Side-chain edits at an antibody interface with chorismate mutase

A protein surface that mixes arginines and glutamates with leucines and valines asks a binder to cover nonpolar atoms while compensating the charged groups it removes from water. A largely helical site on Actinoplanes chorismate mutase posed this problem to an antibody Fv. Every structure here, and every gain, loss or lack of change, was estimated by computation and not measured.

Target sequence: MSAETTTKMDQNTGAAEPLAAEEIRAIRERIDEIDQQIIDLWQERARLSQTVGKTRMASGGTRLVLSREREIVERFREALGPDGAQVALMILRAGRGPL

Starting Fv: VH: QVQLQESGPGLVKPSETLSLTCTVSGGSISSRNVELTWIRQSPGKGLEWIGHIHNGETIRYNPSLKSRLTISIDTSKTQFSLKLSSVTAADTAIYYCVREDFYEDETIWGQGTMVTVSS VL: DIQMTQSPSSLSASVGDRVTITCQASQDVLIWVNWYQQKPGKAPKLLIYDADNLQTGVPSRFSGSGSGTDFTFTISSLQPEDIATYFCQHEIEVPEAFGGGTKVEIK

Structure prediction before any mutation:
Amino acid sequence: MSAETTTKMDQNTGAAEPLAAEEIRAIRERIDEIDQQIIDLWQERARLSQTVGKTRMASGGTRLVLSREREIVERFREALGPDGAQVALMILRAGRGPL
Amino acid sequence: QVQLQESGPGLVKPSETLSLTCTVSGGSISSRNVELTWIRQSPGKGLEWIGHIHNGETIRYNPSLKSRLTISIDTSKTQFSLKLSSVTAADTAIYYCVREDFYEDETIWGQGTMVTVSS
Amino acid sequence: DIQMTQSPSSLSASVGDRVTITCQASQDVLIWVNWYQQKPGKAPKLLIYDADNLQTGVPSRFSGSGSGTDFTFTISSLQPEDIATYFCQHEIEVPEAFGGGTKVEIK
């Protein structure tokens, strides 16, 4: 009985608390990775969109380009809720390049 | 070359359903670059966006009307339609249909049709 | 819903005058604001799309500018045929609301 009590306290105390703290740390590390992926994808998207924008300006398809961007805003709003439209606006501004 | 014509009853009784059709000639109504819209105009509310069919696929409604409103498309007749149920005097307006073609850079409005809701 | 507040509600100016009309959106609409002209008994006619793009066939005295929430429509030299009511509209989300209109008259 004494040996079982000591073992249960060691197992219970050590295993439960360190695993919970490490699980939180692992989740935060994954969030940091995701944040970096979002940043990288944002920058890649901006470069690609600026390349496409130069081609379309040369071809004169302004109204079609702007209508497609409006569709992107609605897609983000539908997927991410009201704040998604604001995210889309920022992404589209980045795709146009410097002011 | 693209023309839009609204048709339907000019007088509708309260609590009944307002039904309008827009006939489009000389252009597509279902292509990805086309948006078809209903708009109304009244002295009390000015110009009011009712709803649209976006790119031949997605139908969206003004939230203030959504519970009473149906917009539909008939590609075989090149028509799109508006039904507004349970009408009141507040629905009295000139109703316009509109076709936008973003590729051809073209926006065409119908002439408008007056709808009066009255006993 | 996003409201479009248009001002002034009416104005009177002389032929040759510069006329300016403004619209303010209650939320950021980026560039998706159109301007329309409506003459009595007629449907609205699109003049400017997406803030500053002149619709094909529209005289160059008409122009638009702005982004975000503040938009301006300008007639550089008012002509007698420009007597009309002018409306702004946003298209960023449903409902794609219109401003209240500005009636333009000649003195």
């Amino acid at each position: 009985m004494s040996a079982e009590t000591t073992t249960k306290m060691d197992q219970n105390t050590g295993a439960a608390e360190p695993l919970a703290a490490e699980e939180i740390r692992a989740i935060r590390e994954r969030i940091d990775e995701i944040d970096q992926q979002i940043i990288d994808l944002w920058q890649e998207r901006a470069r690609l969109s600026q390349t496409v924008g130069k081609t379309r300006m040369a071809s004169g398809g302004t109204r079609l380009v702007l209508s497609r961007e409006r569709e992107i805003v609605e897609r983000f709003r539908e997927a991410l809720g009201p704040d998604g439209a604001q995210v889309a606006l920022m992404i589209l501004r980045a795709g146009r390049g410097p002011l | 070359q693209v023309q839009l014509q609204e048709s339907g009853p000019g007088l509708v009784k309260p609590s009944e359903t307002l039904s309008l059709t827009c006939t489009v000639s000389g252009g597509s109504i279902s292509s990805r670059n086309v948006e078809l819209t209903w708009i109304r105009q009244s002295p009390g509310k000015g110009l009011e966006w009712i709803g649209h069919i976006h790119n031949g696929e997605t139908i969206r409604y003004n939230p203030s009307l959504k519970s009473r409103l149906t917009i539909s498309i008939d590609t075989s007749k090149t028509q799109f339609s508006l039904k507004l149920s349970s009408v009141t005097a507040a629905d009295t307006a000139i109703y316009y249909c509109v076709r936008e073609d973003f590729y051809e850079d073209e926006t065409i409005w119908g002439q408008g049709t007056m709808v009066t809701v009255s006993s | 819903d996003i409201q479009m507040t248009q001002s002034p509600s009416s104005l009177s100016a002389s032929v040759g005058d510069r006329v300016t009309i403004t619209c303010q959106a209650s939320q950021d609409v980026l560039i998706w604001v159109n301007w329309y002209q409506q003459k009595p008994g007629k449907a609205p006619k699109l003049l400017i799309y997406d803030a500053d793009n002149l619709q094909t066939g529209v005289p160059s005295r008409f122009s638009g500018s702005g982004s975000g929430t503040d938009f301006t429509f300008t007639i550089s030299s008012l002509q007698p045929e420009d007597i009309a009511t002018y409306f702004c509209q946003h298209e960023i989300e449903v409902p794609e609301a219109f401003g209240g209109g500005t009636k333009v008259e000649i003195k």

Numbering is sequential along each chain, and residues not labelled heavy or light are the target's. Each variant was compared with the parent sequence, the best design so far, and its edits were kept only where stated.

The first variant had asparagine in place of light Tyr49, isoleucine in place of light Asp50 and tyrosine in place of light Glu91. The originals lay against Arg63, touched Leu66 and formed a salt bridge with Arg70, respectively. Computed binding fell sharply, and no reliable complex emerged. Removing acids from an arginine-rich site may have contributed, although no edit was isolated.

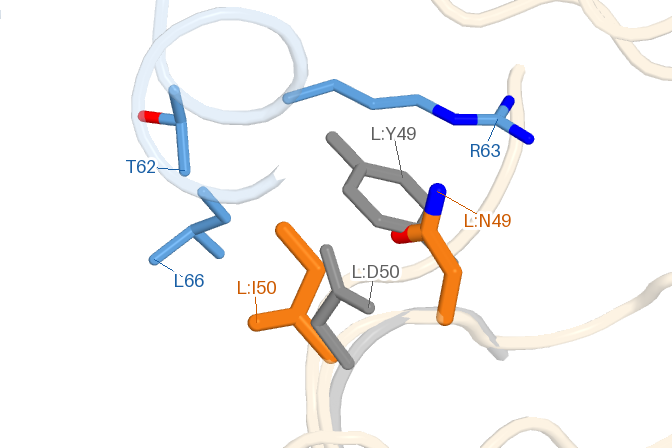
Light Asn49 and Ile50 (new, orange) replace tyrosine and aspartate (old, gray) near target Thr62, Arg63 and Leu66 (blue), with the variant laid onto the earlier pose. Each close-up shows one of several predicted models, with close polar atoms joined by dashes; the discussion ignores those that don't recur across predictions.

Next came arginine in place of heavy Tyr103, which grazed Leu64, and asparagine in place of light Val94, which had no consistent contact. The pair was predicted to be helpful and was kept. The arginine rested against Leu64, perhaps through its aliphatic stem, while the asparagine found no steady partner. Their separate contributions remained unknown.

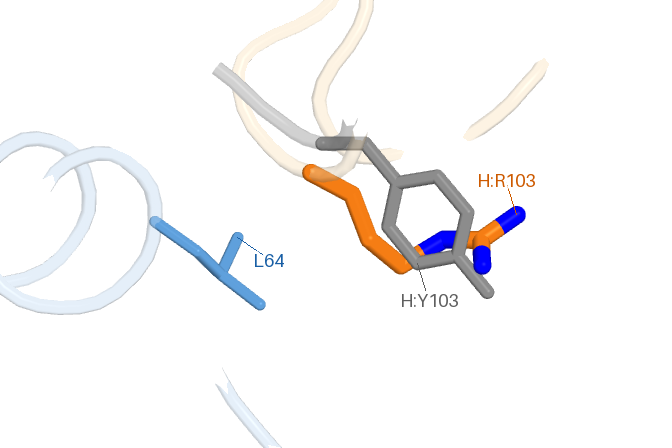
Arginine in place of heavy Tyr103, beside target Leu64.

Serine in place of heavy Arg32 changed a residue that paired with Glu71 and sat near the like-charged Arg68. Computed binding went down. Serine made no lasting contact, and heavy Asn55 lost its hydrogen bond to Glu71. New salt bridges elsewhere apparently did not compensate.

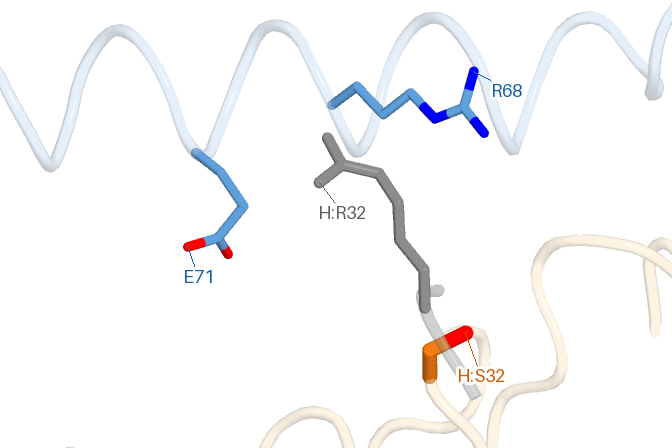
Serine in place of heavy Arg32, with target Arg68 and Glu71.

Glutamate was tried in place of light Ile31, which lay against Leu66. This variant was expected to be a stronger binder and became the parent sequence. The pose shifted, and salt bridges joined the glutamate to Arg96, light Asp28 to Arg93 and heavy Glu35 to Arg70. This wider charge pairing probably outweighed the heavy chain's lost hydrogen bonds to Arg68 and Glu71.

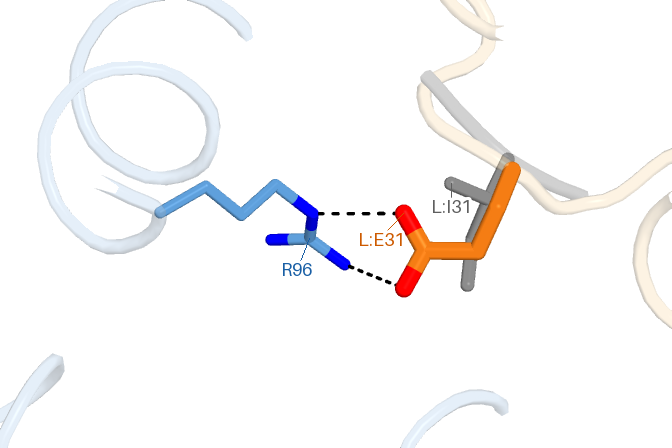
Glutamate in place of light Ile31 near target Arg96, with the old binder laid onto the new pose.

Isoleucine in place of heavy Phe102, which covered Arg63, Leu64 and Ser67, accompanied arginine in place of light Glu96, a salt-bridge partner of Arg70. The combination was predicted to be very harmful, and the binder could not be placed with confidence. Charge reversal beside Arg70 and loss of the ring were both plausible causes.

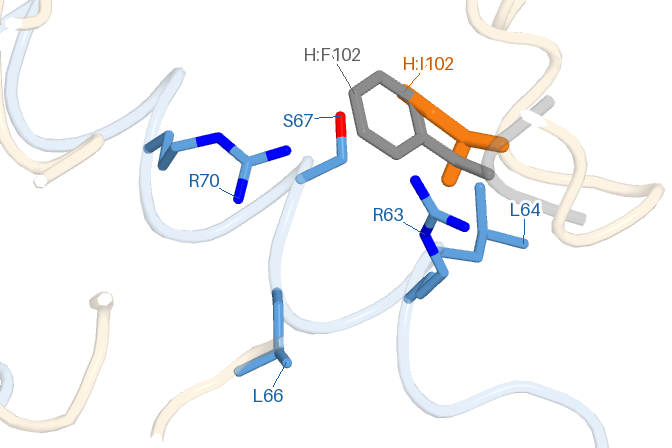
Isoleucine in place of heavy Phe102, among target Arg63, Leu64, Ser67 and Arg70.

Another variant carried tyrosine in place of heavy Asp105, which touched Arg63 and hydrogen-bonded to its backbone, and methionine in place of light Ile92, which contacted Glu69, Val73 and Leu89. Computed binding dropped steeply. No dependable structure remained to show whether either new side chain crowded the interface.

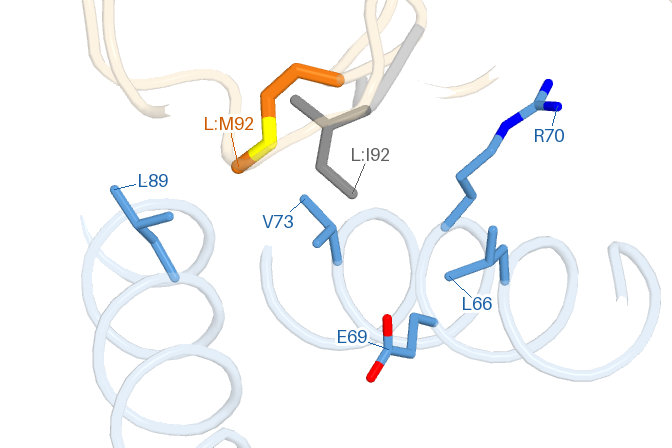
Methionine in place of light Ile92, near target Glu69, Val73 and Leu89.

Valine in place of heavy Asp105, at the Arg63 backbone, was combined with glutamine in place of light Glu91 and methionine in place of light Glu93. Those glutamates paired with Arg63 and Arg77, respectively. Computed binding went up, and all three edits were carried forward. Valine lay against Thr62 and Arg63, glutamine hydrogen-bonded to Arg63 while retaining contact with Leu66, and methionine reached Val73. Together they may have added packing and lowered the cost of burying charge.

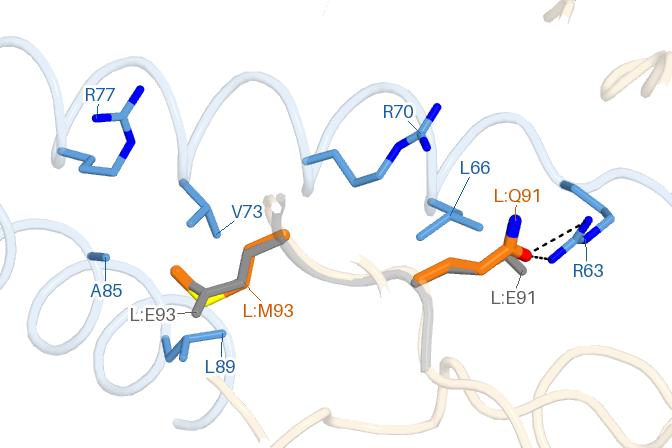
Glutamine in place of light Glu91 and methionine in place of light Glu93, with target Arg63, Leu66, Val73 and Arg77.

Lysine in place of heavy Phe102 came with tryptophan in place of light Tyr49 and arginine in place of light Asn94. The phenylalanine spanned Arg63, Leu66, Ser67 and Arg70, the tyrosine met Arg63, and the asparagine brushed Glu74. The result was expected to be a far weaker binder, with no settled orientation. Added positive charge near the target's arginines was one possible reason.

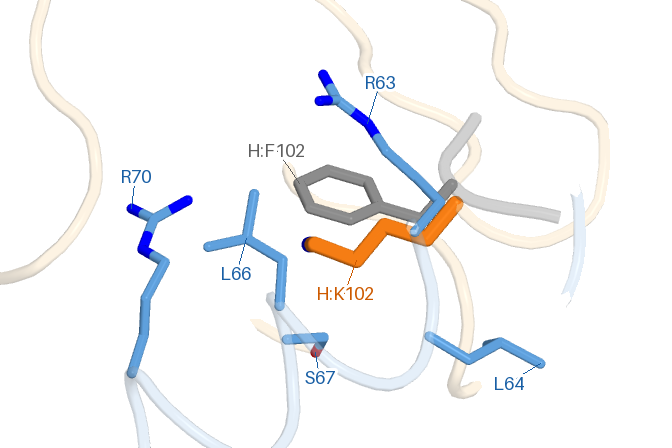
Lysine in place of heavy Phe102, among target Arg63, Leu66, Ser67 and Arg70.

Asparagine in place of light Asp50 neutralized a salt-bridge partner of Arg63. The edit was predicted to be harmless, without benefit. The amide hydrogen-bonded to Thr62 and Arg63, suggesting that a neutral polar group could serve here.

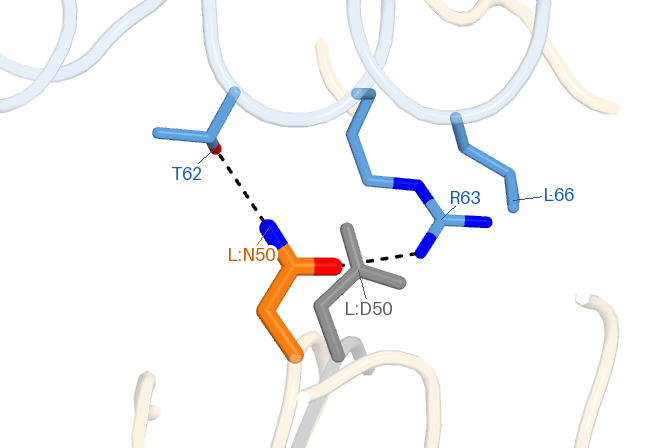
Asparagine in place of light Asp50, beside target Thr62, Arg63 and Leu66.

The next variant had tryptophan in place of heavy Phe102, glycine in place of heavy Val105 and glutamine in place of light Glu96. The phenylalanine shared a backbone hydrogen bond with Arg63, the valine covered Thr62 and Arg63, and the glutamate paired with Arg70. Computed binding declined. Tryptophan kept much of the ring's packing but lost Ser67 and the backbone bond, while glycine and glutamine scarcely reached Arg63 and Arg70. Any of these losses could have mattered.

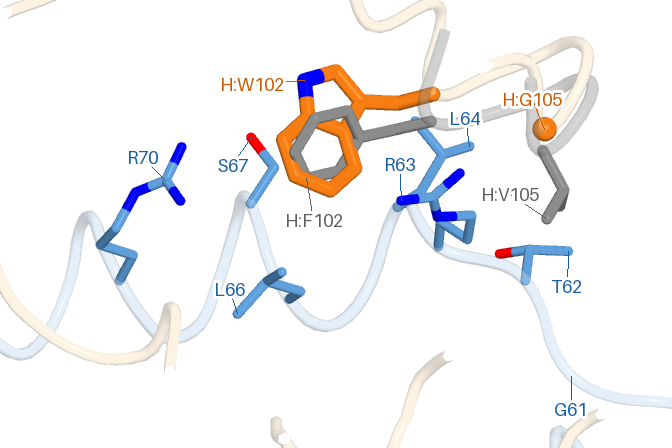
Tryptophan in place of heavy Phe102 and glycine in place of heavy Val105, with target Thr62, Arg63, Ser67 and Arg70.

Phenylalanine in place of light Tyr49 removed the hydroxyl from a framework ring touching Arg63. Computed binding held about level. The new ring still lay against Arg63, so the hydroxyl appeared dispensable.

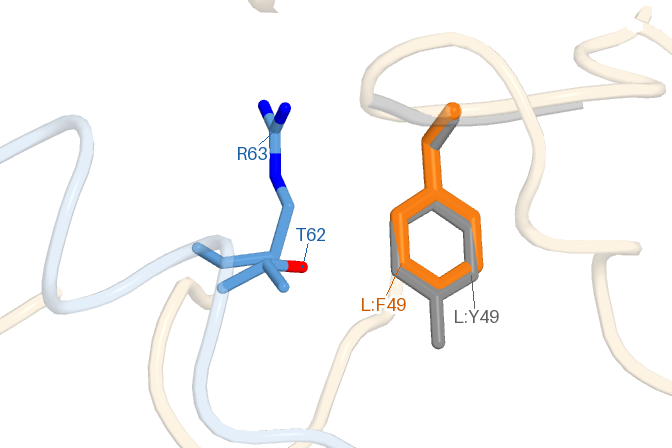
Phenylalanine in place of light Tyr49, near target Thr62 and Arg63.

Tyrosine was then put in place of light Ile92, amid Glu69, Val73 and Leu89. This edit alone was predicted to be severely harmful, leaving no trustworthy pose. A space suited to a compact, branched side chain probably could not accommodate the ring.

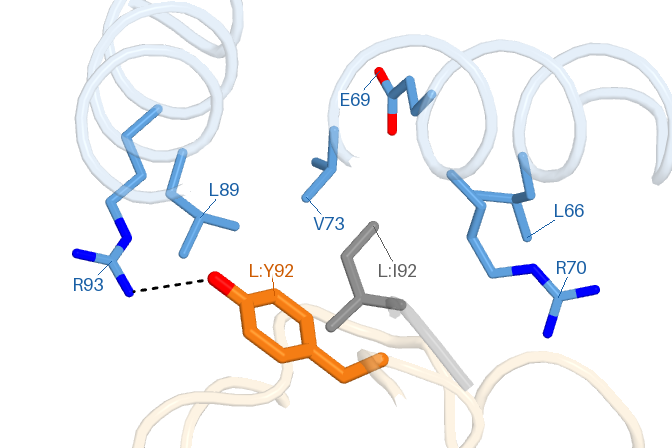
Tyrosine in place of light Ile92, with target Glu69, Val73 and Leu89.

Aspartate in place of light Glu31, the partner of Arg96, was paired with glutamate in place of light Gln55, which had no steady contact. A weaker binder was predicted. Aspartate kept the salt bridge and the new glutamate stayed unengaged, so their direct contacts did not explain the decline.

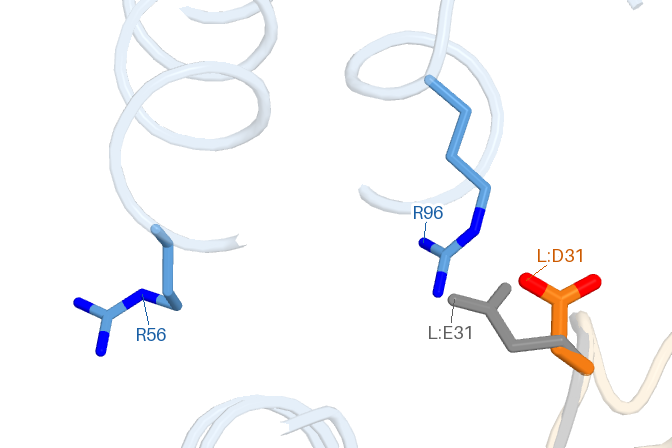
Aspartate in place of light Glu31, with target Arg56 and Arg96.

Tyrosine in place of heavy Asn33 and asparagine in place of heavy Arg103 altered neighbours of Leu64, while methionine in place of light Leu30 altered a contact with Leu92, Arg93 and Arg96. Computed binding was essentially unchanged. Tyrosine still touched Leu64, asparagine only skimmed it, and methionine added Leu89. Small gains and losses may have cancelled.

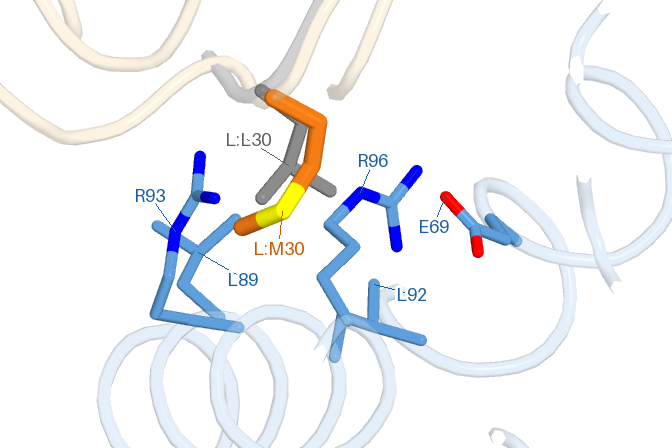
Methionine in place of light Leu30, among target Leu89, Leu92, Arg93 and Arg96.

Tryptophan in place of heavy His52 enlarged a residue that just reached Arg70. It was predicted to be harmless but no improvement. The indole packed against Arg70, suggesting that extra contact there was worth little.

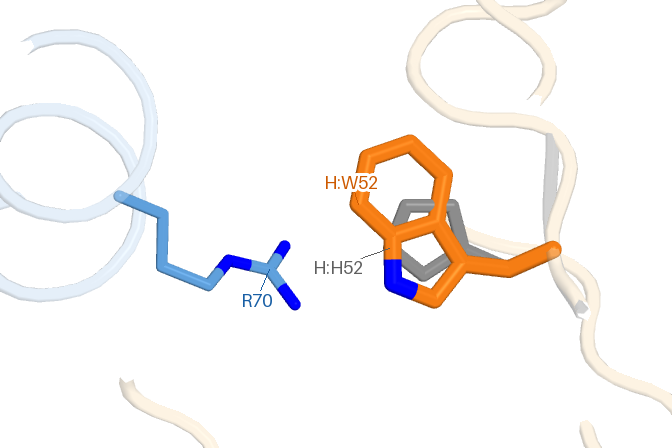
Tryptophan in place of heavy His52, beside target Arg70.

Leucine in place of heavy Glu35, which paired with Arg70, came with glycine in place of light Leu30, which covered Leu92, Arg93 and Arg96. Together they were predicted to be harmful. Both new residues made only glancing contacts, so the lost salt bridge, the lost packing or both were likely responsible.

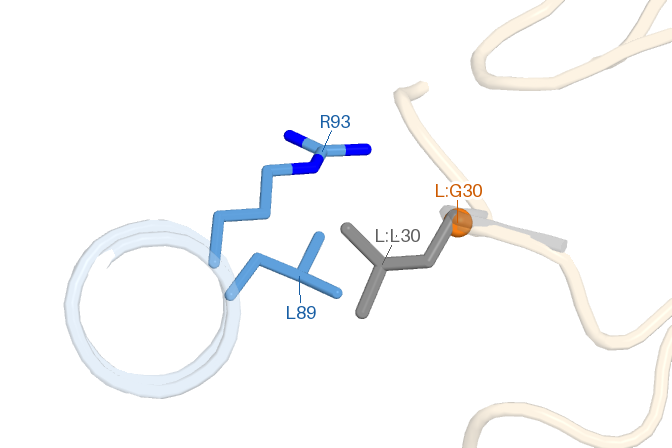
Glycine in place of light Leu30 near target Leu89 and Arg93, with the old binder laid onto the new pose.

Tyrosine in place of heavy Phe102 added a hydroxyl to the ring spanning Arg63, Leu66, Ser67 and Arg70. Computed binding stayed much the same. The packing persisted, and a hydrogen bond to Arg70 perhaps offset the loss of the backbone bond with Arg63.

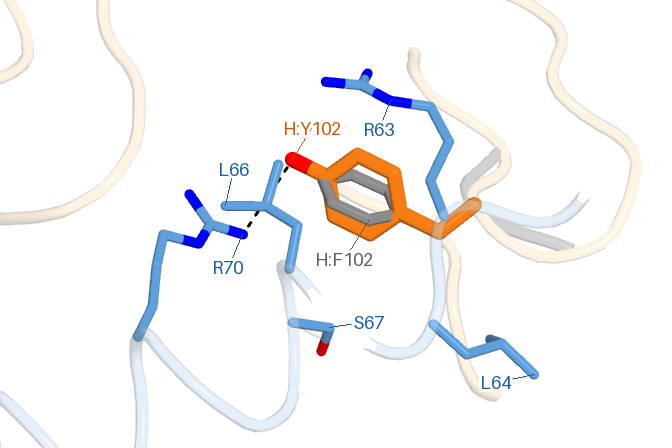
Tyrosine in place of heavy Phe102, among target Arg63, Leu66, Ser67 and Arg70.

Glutamine in place of heavy Arg103, which rested on Leu64, accompanied tyrosine in place of light Gln91, which bonded to Arg63 and touched Leu66. Computed binding went down. Tyrosine preserved those contacts, but the new glutamine hardly met Leu64, and light Asn34 lost its hydrogen bond to Arg63. Similar losses had been tolerated in other variants, leaving the cause uncertain.

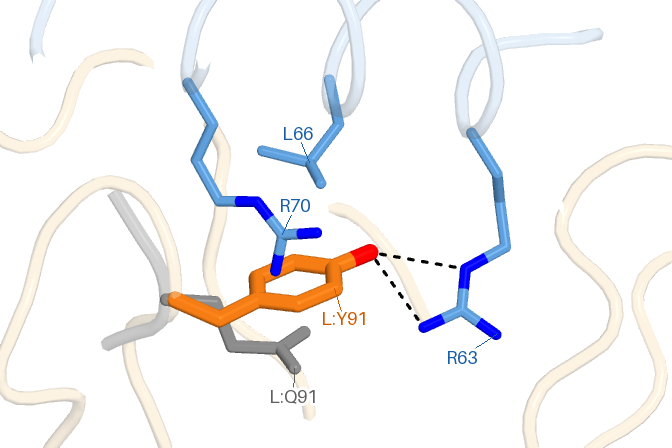
Tyrosine in place of light Gln91, with target Arg63, Leu66 and Arg70.

The best design was the seventh variant, which had accumulated heavy Arg103 and Val105 and light Glu31, Gln91, Met93 and Asn94. It was expected to be a far stronger binder than the start, and its interface was modelled with confidence.

Final Fv: VH: QVQLQESGPGLVKPSETLSLTCTVSGGSISSRNVELTWIRQSPGKGLEWIGHIHNGETIRYNPSLKSRLTISIDTSKTQFSLKLSSVTAADTAIYYCVREDFREVETIWGQGTMVTVSS VL: DIQMTQSPSSLSASVGDRVTITCQASQDVLEWVNWYQQKPGKAPKLLIYDADNLQTGVPSRFSGSGSGTDFTFTISSLQPEDIATYFCQHQIMNPEAFGGGTKVEIK

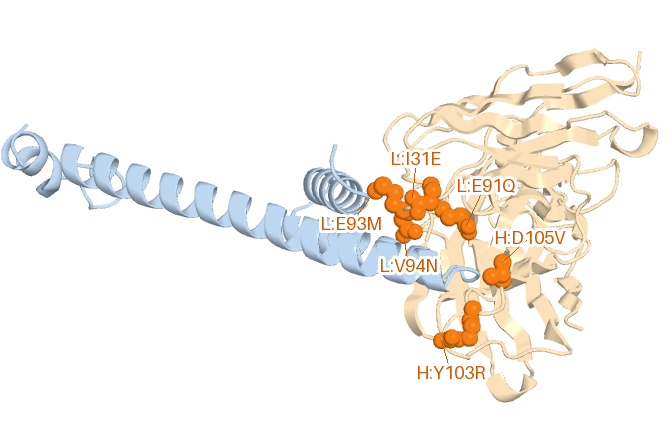
The final complex, with the target pale blue, the binder pale orange and side chains that differ from the start as orange spheres.

The predictions favored acids facing the target's arginines: light Glu31 at Arg96, light Asp28 at Arg93, and heavy Glu35 and light Glu96 at Arg70, with only the first supported by an isolated edit. Around Arg63 they favored a mixture of charge from heavy Glu100, polar groups at light positions 50 and 91, and packing from heavy Val105 and a tyrosine or phenylalanine at light position 49. Elsewhere, the preferred packing came from phenylalanine or tyrosine at heavy position 102, isoleucine at light position 92 and leucine or methionine at light position 30, alongside light Met93 and the unedited light Trp32. The predictions disfavored a bulky ring at light position 92 and, on the less certain evidence of combined edits, new positive charges beside Arg63 or Arg70 and glycine in place of side chains that packed against the target.